# Side-chain substitutions in a nanobody against a TIGR01244 family phosphatase

The target is a TIGR01244 family phosphatase from Hyphomicrobiales.

Target sequence: MDLKPLDDRVSVSGQVAPGEIGEIARRGFTTLICNRPDGEAPGQPRFEEIAEQAREAGMEAVFLPVTGATLGPAAARQFADAIGRSDGPVLAYCRTGTRSTALWTLSRLMEGDPKDRLRESTARAGYDMSGLLDNA

Starting nanobody sequence: ELQLVESGGGLVQAGGSLTVSCAASGDSISNYDMGWSRQAPGKERELVAEINPFGVIDYADTVKGRFTISRDNAKNTLYLQMNSLKPEDTAMYYCAAIPDGSTSWGFSHWGQGTQVTVSG

Here is the predicted structure of the unmutated complex.
């Protein structure tokens, strides 16, 4: 399980397994955001299975799926709203973490965060957001 | 009625490089999430690389660091630059597009593919 912090509230990852949910909760996460649509790959856990495990571990699970086609300002606003409603640290995931990182980056840009800070934070986490940041 | 035609495939030695192209017509690729998938004989189709309208790029772990997706909106063309090629990269490579994400795994437009064969 490879969790990548973006800031003091939000971390991202690739696909989480149902068996990892207990450890995620023990690390102090209170909200799990799924940015991956169901059915993207064979053997992919359905969101409802993840959500059931998250609830049993005392976490909230939020389904906010995006594809490349739907990833944009409207989805970023919904992402920011979910973070704002969380009582504690948030883990967001998709297939590789890239879509979740892009949603975070766009939401922070819309709030006026400096591009250089966002570039550094995302690069430290292992994600290249240069395409998004250079066009902003 | 976006139309996609791949080209540039061929035979290449292991360790070599190759660029495949996807020429689009009938609509502008700038409005789409564009991607490259590949399928080797007897294997499931694998998403290799994807670029969305905002320039967000995602790669499969198996090709990260070796492959580069790009597009030229003026030429209406999508590219995949493949470096450090390995025999396991041998596959039919397909260009794909997602206007709305409603198809089985999201892509609704596909080309016919271009064969890449890596020997050695």
């Amino acid at each position: 399980m490879d969790l990548k912090p973006l800031d003091d509230r939000v971390s991202v990852s690739g696909q989480v397994a149902p068996g990892e949910i207990g450890e995620i909760a023990r690390r102090g996460f209170t909200t799990l955001i799924c940015n991956r649509p169901d059915g993207e790959a064979p053997g992919q856990p359905r969101f409802e299975e993840i959500a059931e495990q998250a609830r049993e571990a005392g976490m909230e699970a939020v389904f906010l799926p995006v594809t490349g086609a739907t990833l944009g300002p409207a989805a970023a606003r919904q992402f920011a709203d979910a973070i704002g409603r969380s009582d504690g640290p948030v883990l967001a995931y998709c297939r590789t973490g890239t879509r979740s990182t892009a949603l975070w980056t766009l939401s922070r840009l819309m709030e006026g965060d400096p591009k250089d800070r966002l570039r550094e934070s995302t690069a430290r986490a292992g994600y290249d957001m240069s395409g998004l940041l250079d066009n902003a | 009625e976006l139309q996609l035609v791949e080209s540039g495939g061929g035979l290449v030695q292991a360790g070599g490089s190759l660029t495949v192209s996807c020429a689009a017509s009938g609509d502008s690729i700038s409005n789409y999430d564009m991607g490259w998938s590949r399928q080797a004989p007897g294997k499931e189709r694998e998403l290799v690389a994807e670029i969305n309208p905002f320039g967000v790029i995602d790669y499969a772990d198996t090709v990260k660091g070796r492959f580069t997706i790009s597009r030229d909106n003026a030429k209406n063309t999508l590219y995949l630059q493949m470096n450090s090629l390995k025999p396991e990269d041998t596959a039919m490579y397909y260009c794909a597009a997602i206007p709305d994400g409603s198809t089985s795994w999201g892509f609704s437009h596909w080309g016919q593919g271009t064969q890449v064969t890596v020997s050695g």

All structures and binding effects described here are computed predictions, not experimental measurements.

## The binder's CDR2

N52->S: a worse binder than the starting sequence, by prediction. The starting sequence, numbered sequentially along the chain, serves as the reference until a design outranks it. Serine keeps a polar group at this CDR2 position but has a shorter reach than asparagine. Neither version can be placed reliably on the target, so no particular contact accounts for the loss.

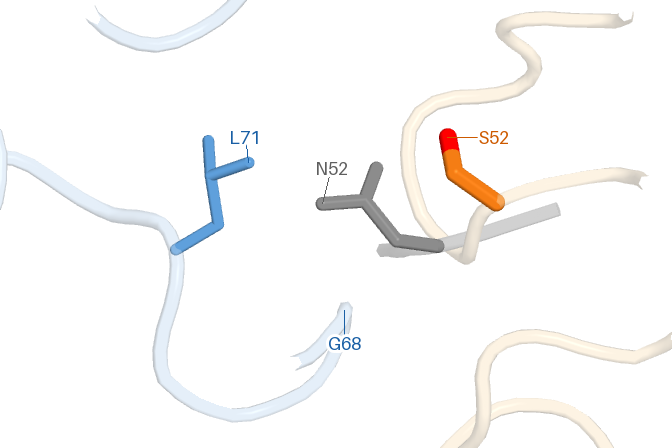
N52->S near target G68 and L71, with the old side chain in gray, the new one in orange and target residues in blue. These views use one predicted model apiece and draw its polar contacts as dashes; the description keeps to bonds found in a majority of the models.

F54->S/D58->T is predicted to be unfavorable for binding. This design removes both an aromatic ring and a negative charge from CDR2. Either could matter, but the pose remains uncertain and the two effects cannot be separated. Neither substitution is kept.

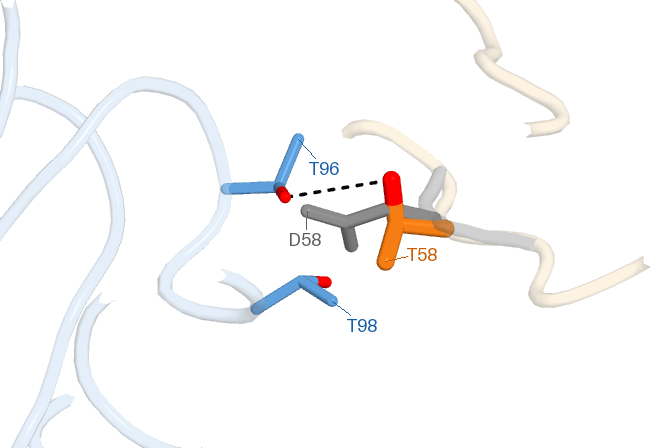
D58->T near target T96 and T98, with the old binder laid onto the new pose.

Consider V56->I. Relative to the reference, the predicted affinity is lowered. Both side chains are hydrophobic and branch close to the backbone, and isoleucine is larger by one carbon. The position may have little room to spare, though that is only a guess without a dependable pose. Valine stays.

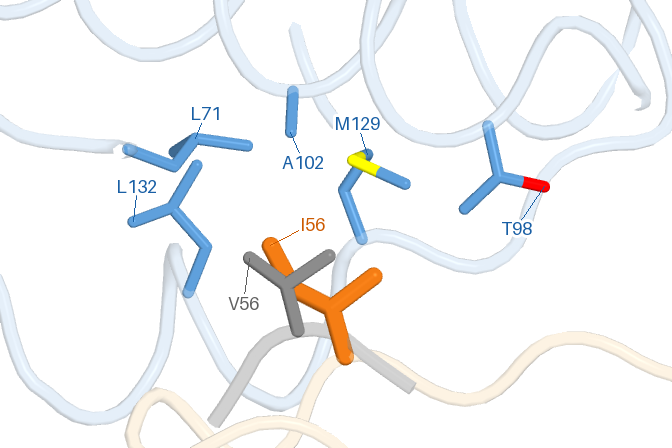
V56->I among target L71, T98, A102, M129 and L132.

Predicted binding to the target after E50->L: reduced, tentatively. An acidic side chain at the start of CDR2 gives way to a hydrophobic one that cannot form hydrogen bonds or salt bridges. There are no trustworthy contacts to show why this matters, and the reference keeps E50.

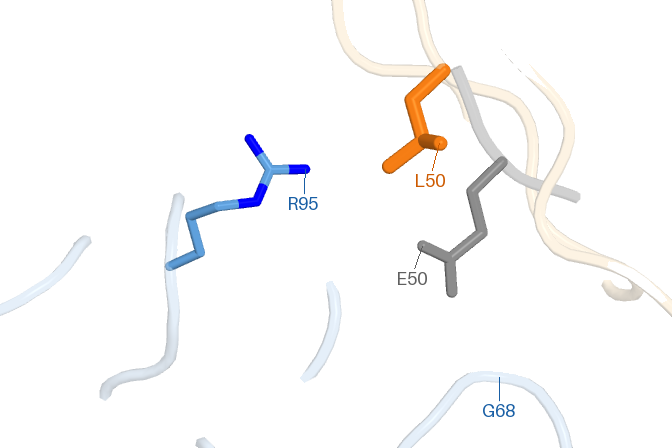
E50->L with target G68 and R95.

F54->W: essentially no change in predicted binding. Tryptophan preserves the aromatic character of the position while enlarging the ring system. The extra bulk appears to be tolerated without helping, and the binder's placement is still unresolved. The reference stays as it is.

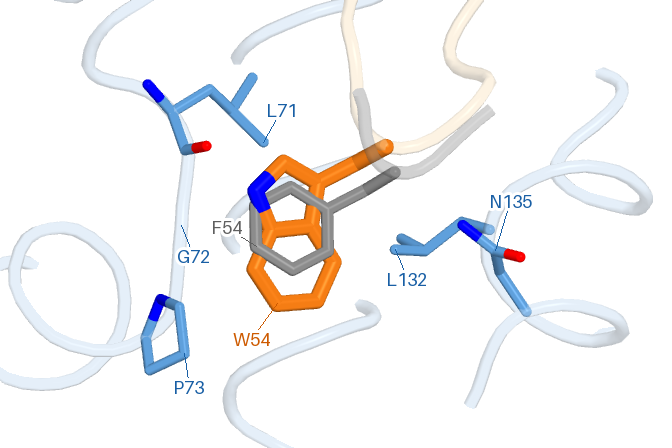
F54->W with target L71, G72, P73, L132 and N135.

## CDR2 and CDR3 together

N52->D/S104->G is computed to be unfavorable for binding. Aspartate has nearly the shape of asparagine, but adds a charge and loses the side chain's hydrogen-bond donor. Glycine gives the CDR3 backbone more freedom. With no settled pose and two changes at once, the cause is open, and both are dropped.

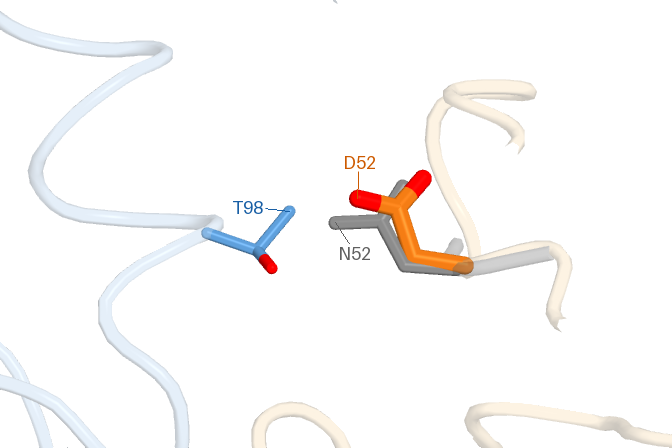
N52->D near target T98, with the old binder superimposed on the new pose.

Consider Y59->F/S104->G. The expected affinity falls below that of the reference. Here the same CDR3 glycine accompanies the removal of a hydroxyl from CDR2. Both designs containing G104 rank lower, but neither tests it alone or yields reliable contacts. The pair is not carried forward.

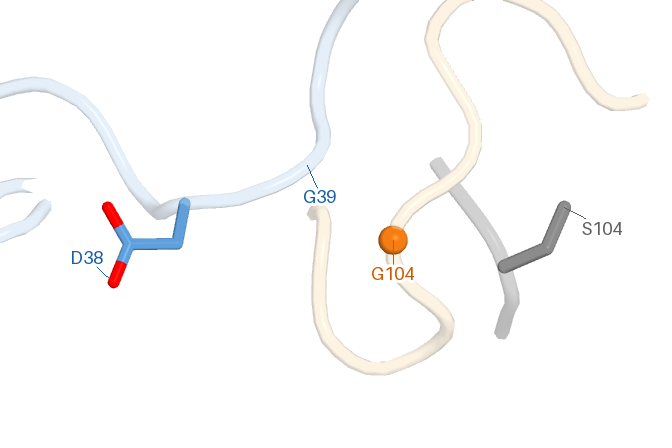
S104->G with target D38 and G39.

Modelled binding after S102->R/S108->Y is reduced. Two small CDR3 serines become bulky residues, one positively charged and one aromatic. Such changes could alter the loop's shape as well as its surface, but the complex is too uncertain to tell. Both serines stay in the reference.

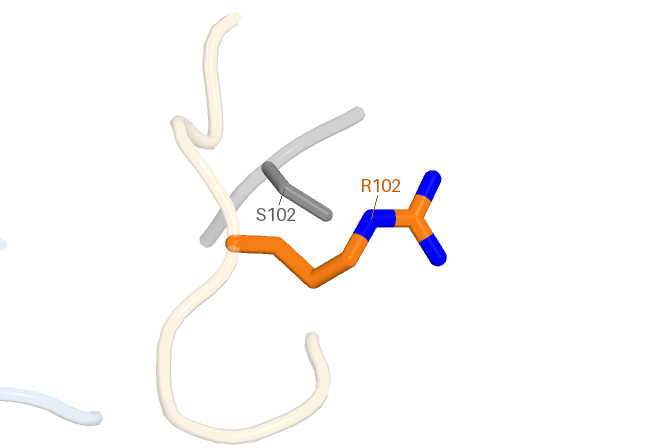
S102->R, with no target residue close enough to be drawn.

D58->N: a weaker predicted binder. This substitution removes the negative charge while roughly preserving size and polarity. Together with the earlier design carrying a neutral threonine here, it suggests that binder position 58 prefers an acid, although no target partner can be assigned in these models. The reference is unchanged.

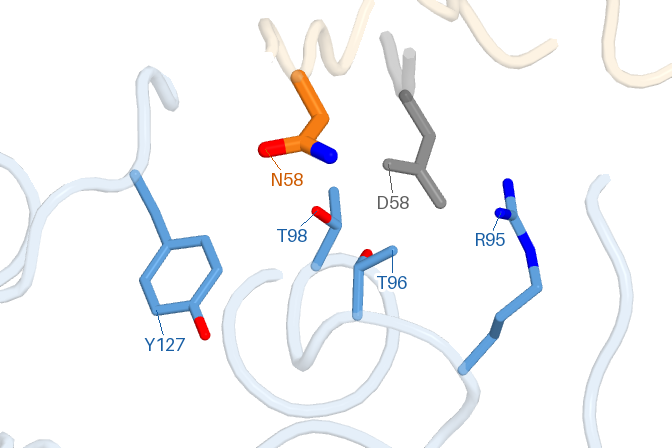
D58->N among target R95, T96, T98 and Y127.

Y59->D is unfavorable for binding in the prediction. A large aromatic side chain becomes a short acidic one, and this time the position is changed alone. The cost could come from losing the ring or from adding the charge, and the poorly defined pose does not distinguish them. Y59 is retained.

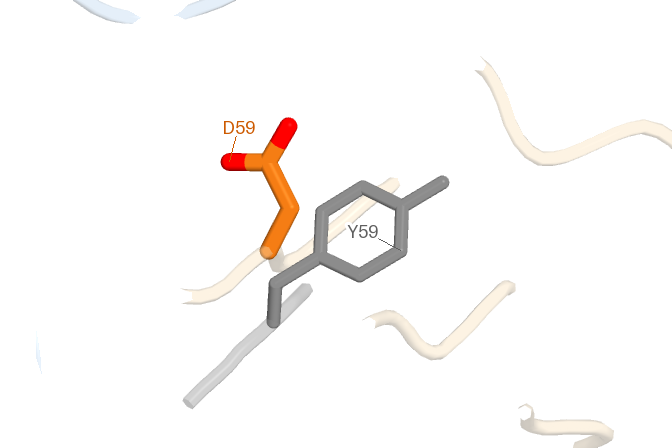
Y59->D, with no target residue near enough to show.

Consider W105->L. Relative to the reference, the predicted affinity is raised greatly, and this design becomes the new reference. The binder now adopts a well-defined pose, yet L105 in CDR3 makes no consistent contact with the target, so its own contacts do not explain the gain. One possibility is that the bulky tryptophan obstructs the approach or favors an unsuitable loop shape, while the smaller leucine lets other residues settle against the target.

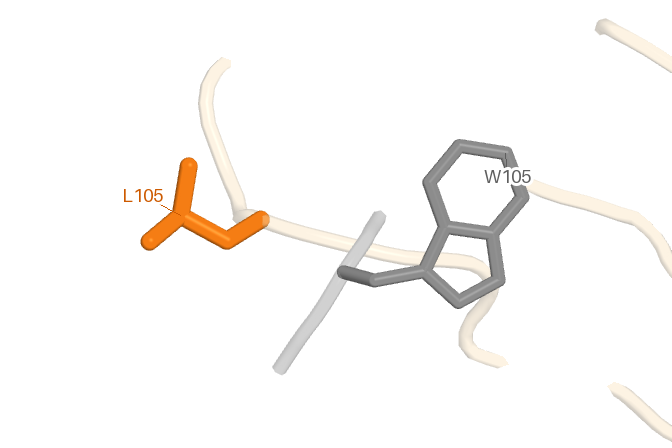
W105->L, with the old binder laid onto the new pose and no target residue close enough to be drawn.

## The target loop around G68 and A69

Predicted binding to the target after N52->W/Y59->E: sharply reduced. In the reference, binder N52 rests against target G68 and hydrogen-bonds to the backbone of target G68 and L71. Tryptophan lies against target G68, L71 and R99 but makes neither bond. Binder Y59 only grazes target R95, and its replacement only grazes target T96.

The pose also shifts. Binder D33, F54 and G55 lose contacts with target A69, P73 and L132, respectively, while binder L47, P53 and F54 gain contacts with target R95, G68 and L132. The likely lesson is that a small amide suits this exposed target backbone better than a large ring does. That agrees with the lower ranking of the serine and aspartate designs at position 52, though Y59->E may share the blame. Neither substitution is kept.

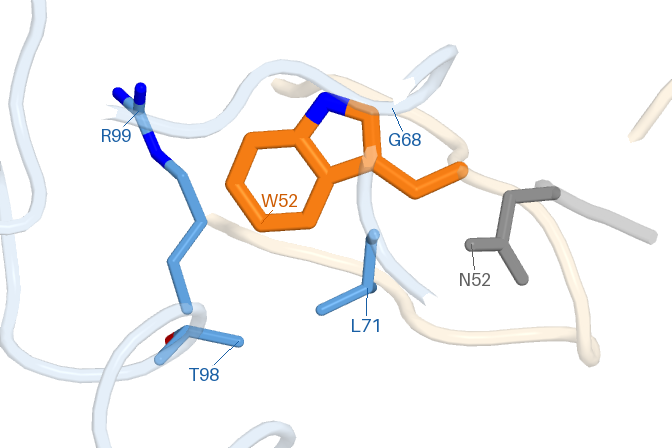
N52->W with target G68, L71, T98 and R99.

Y59->R/G101->F: a much worse binder, as modelled. In the reference, binder G101 forms a backbone-to-backbone hydrogen bond with target A69. After the substitutions, the binder can no longer be placed with confidence. A phenyl ring may prevent the close approach that glycine allows, and arginine at binder position 59 may be repelled by target R95. The two explanations cannot be separated here, and the reference stands.

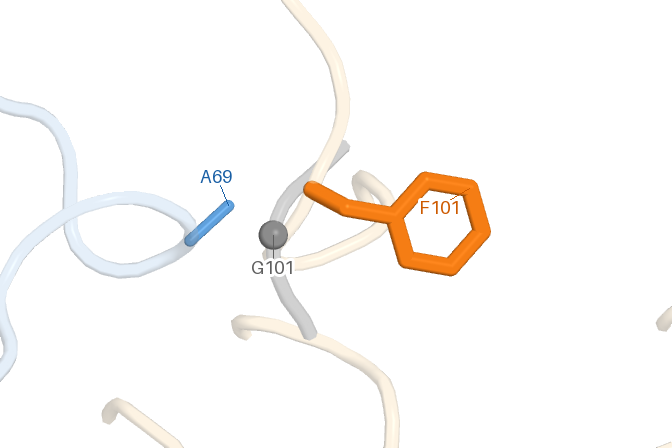
G101->F beside target A69.

D33->N/S108->T is predicted to be favorable for binding, and both substitutions join L105 in the reference. In CDR1, D33 sits against target G68 and A69 and hydrogen-bonds to the A69 backbone. N33 keeps the packing without that bond. Binder position 108 has no persistent target contact as either serine or threonine. Elsewhere, the backbone of binder F54 gains a hydrogen bond to target N135.

These contacts do not clearly explain the gain. A neutral amide may be less costly than a charged carboxylate to shield from water against the target loop, but an indirect effect of threonine on CDR3 is also possible.

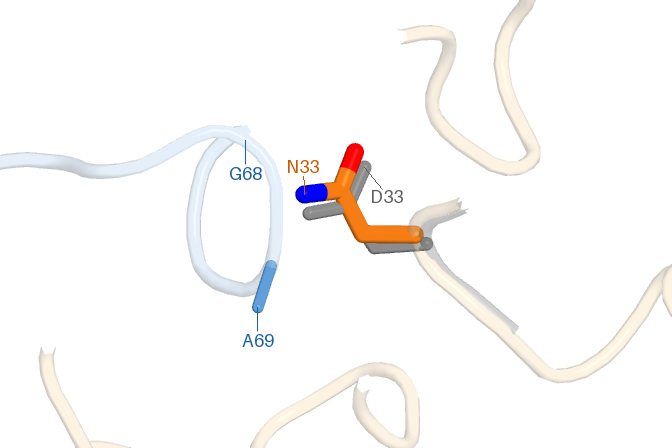
D33->N beside target G68 and A69.

## Across the target's loops and helices

Consider D58->E. The computed affinity rises above that of the reference, and the substitution is carried forward. Binder D58 lies against target T98, whereas E58 forms salt bridges with target R95 and R99 and also rests against R99. Glutamate carries the same charge on a side chain one carbon longer, which apparently brings both arginines within reach. This also fits the lower ranking of the designs with neutral asparagine or threonine here: both charge and length seem to count.

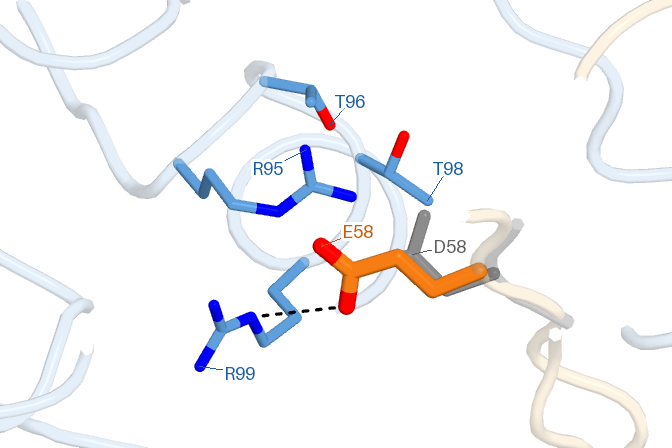
D58->E among target R95, T96, T98 and R99.

Expected binding to the target after G101->D: greatly reduced. The backbone hydrogen bond to target A69 disappears, and D101 finds no lasting contact in its place. The effect extends across the interface. Although binder E58 gains packing against target T98, target R95 loses both its hydrogen bond to the backbone of binder Y59 and its salt bridge with binder D61.

Designs with an aromatic or an acidic residue at position 101 both fare much worse, and this one isolates the position. Glycine's small size or backbone flexibility is probably what lets CDR3 meet the target loop. G101 stays.

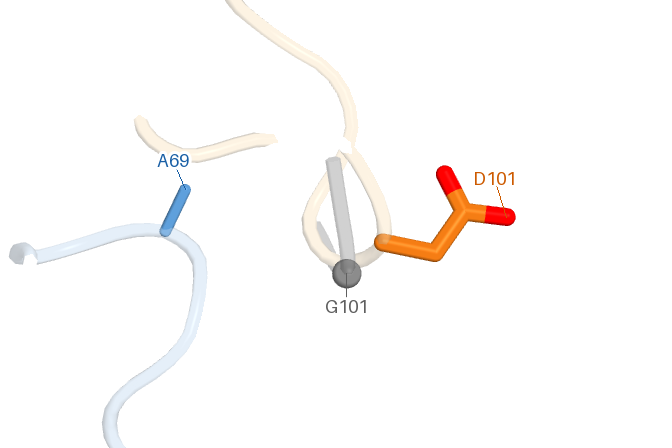
G101->D with target A69.

F54->Y/D100->Y: a better predicted binder, and the new reference. Binder Y54 keeps the phenylalanine's packing against target G72 and P73, although the backbone hydrogen bond from this position to target N135 is lost. In CDR3, D100 only brushes target A69, while Y100 lies along target A69, T70 and L71 and hydrogen-bonds to the backbone of L71 and G72.

Tyrosine plausibly suits this loop because its ring covers surface while its hydroxyl can pair with backbone groups. The new contacts are concentrated at position 100, but neither substitution is tested alone, so the gain belongs to the pair.

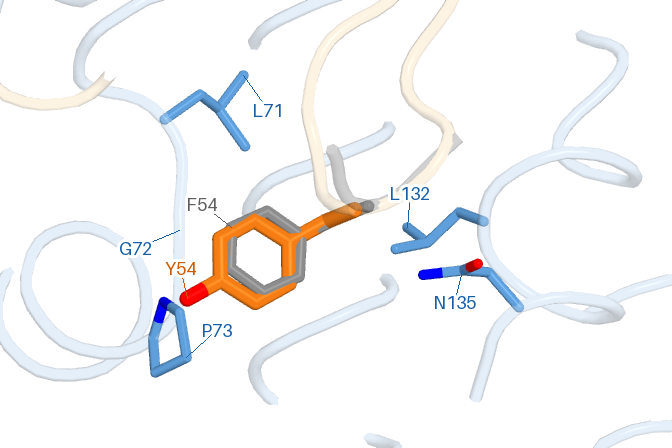
F54->Y with target L71, G72, P73, L132 and N135.

## The interface as a whole

The best design overall carries D33->N/F54->Y/D58->E/D100->Y/W105->L/S108->T. It is predicted to bind far better than the starting nanobody, and its interface is modelled with confidence.

Final sequence: ELQLVESGGGLVQAGGSLTVSCAASGDSISNYNMGWSRQAPGKERELVAEINPYGVIEYADTVKGRFTISRDNAKNTLYLQMNSLKPEDTAMYYCAAIPYGSTSLGFTHWGQGTQVTVSG

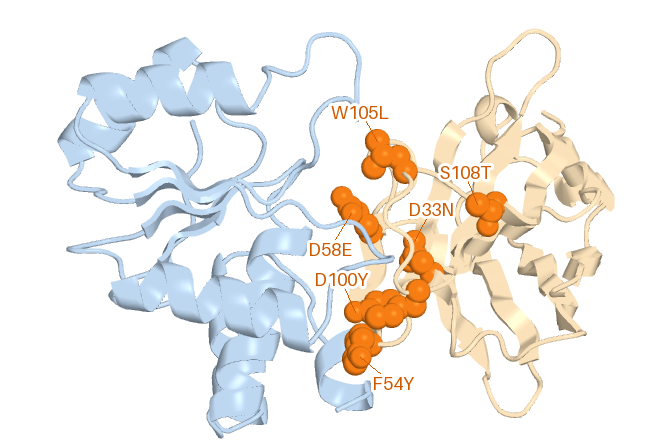
The whole final complex, with the target in pale blue, the binder in pale orange and side chains that differ from the start as orange spheres.

The predictions favor a binder that follows the backbone of the target loop from G68 to G72. Binder N52 supplies a small hydrogen-bonding amide, and G101 allows a direct backbone bond to target A69. Binder Y100 adds a ring and further hydrogen bonds, with neutral N33 packed against the same loop.

Toward the target's helices, the models favor an aromatic residue at binder position 54, against target G72 and P73, and a compact valine at 56, against target L71, A102 and L132. The backbones of binder P53 and G55 bond to target N135 and L132, respectively. The target's arginines call for acids: binder E58 reaches R95 and R99, while framework D61 and the backbone of binder Y59 also engage R95. At binder position 105, leucine is strongly preferred to tryptophan, and in the final model it rests against target P37.

The predictions argue against replacing the binder's N52 or G101, enlarging V56 to isoleucine, neutralizing position 58, exchanging E50 for leucine or putting a charged residue in place of Y59.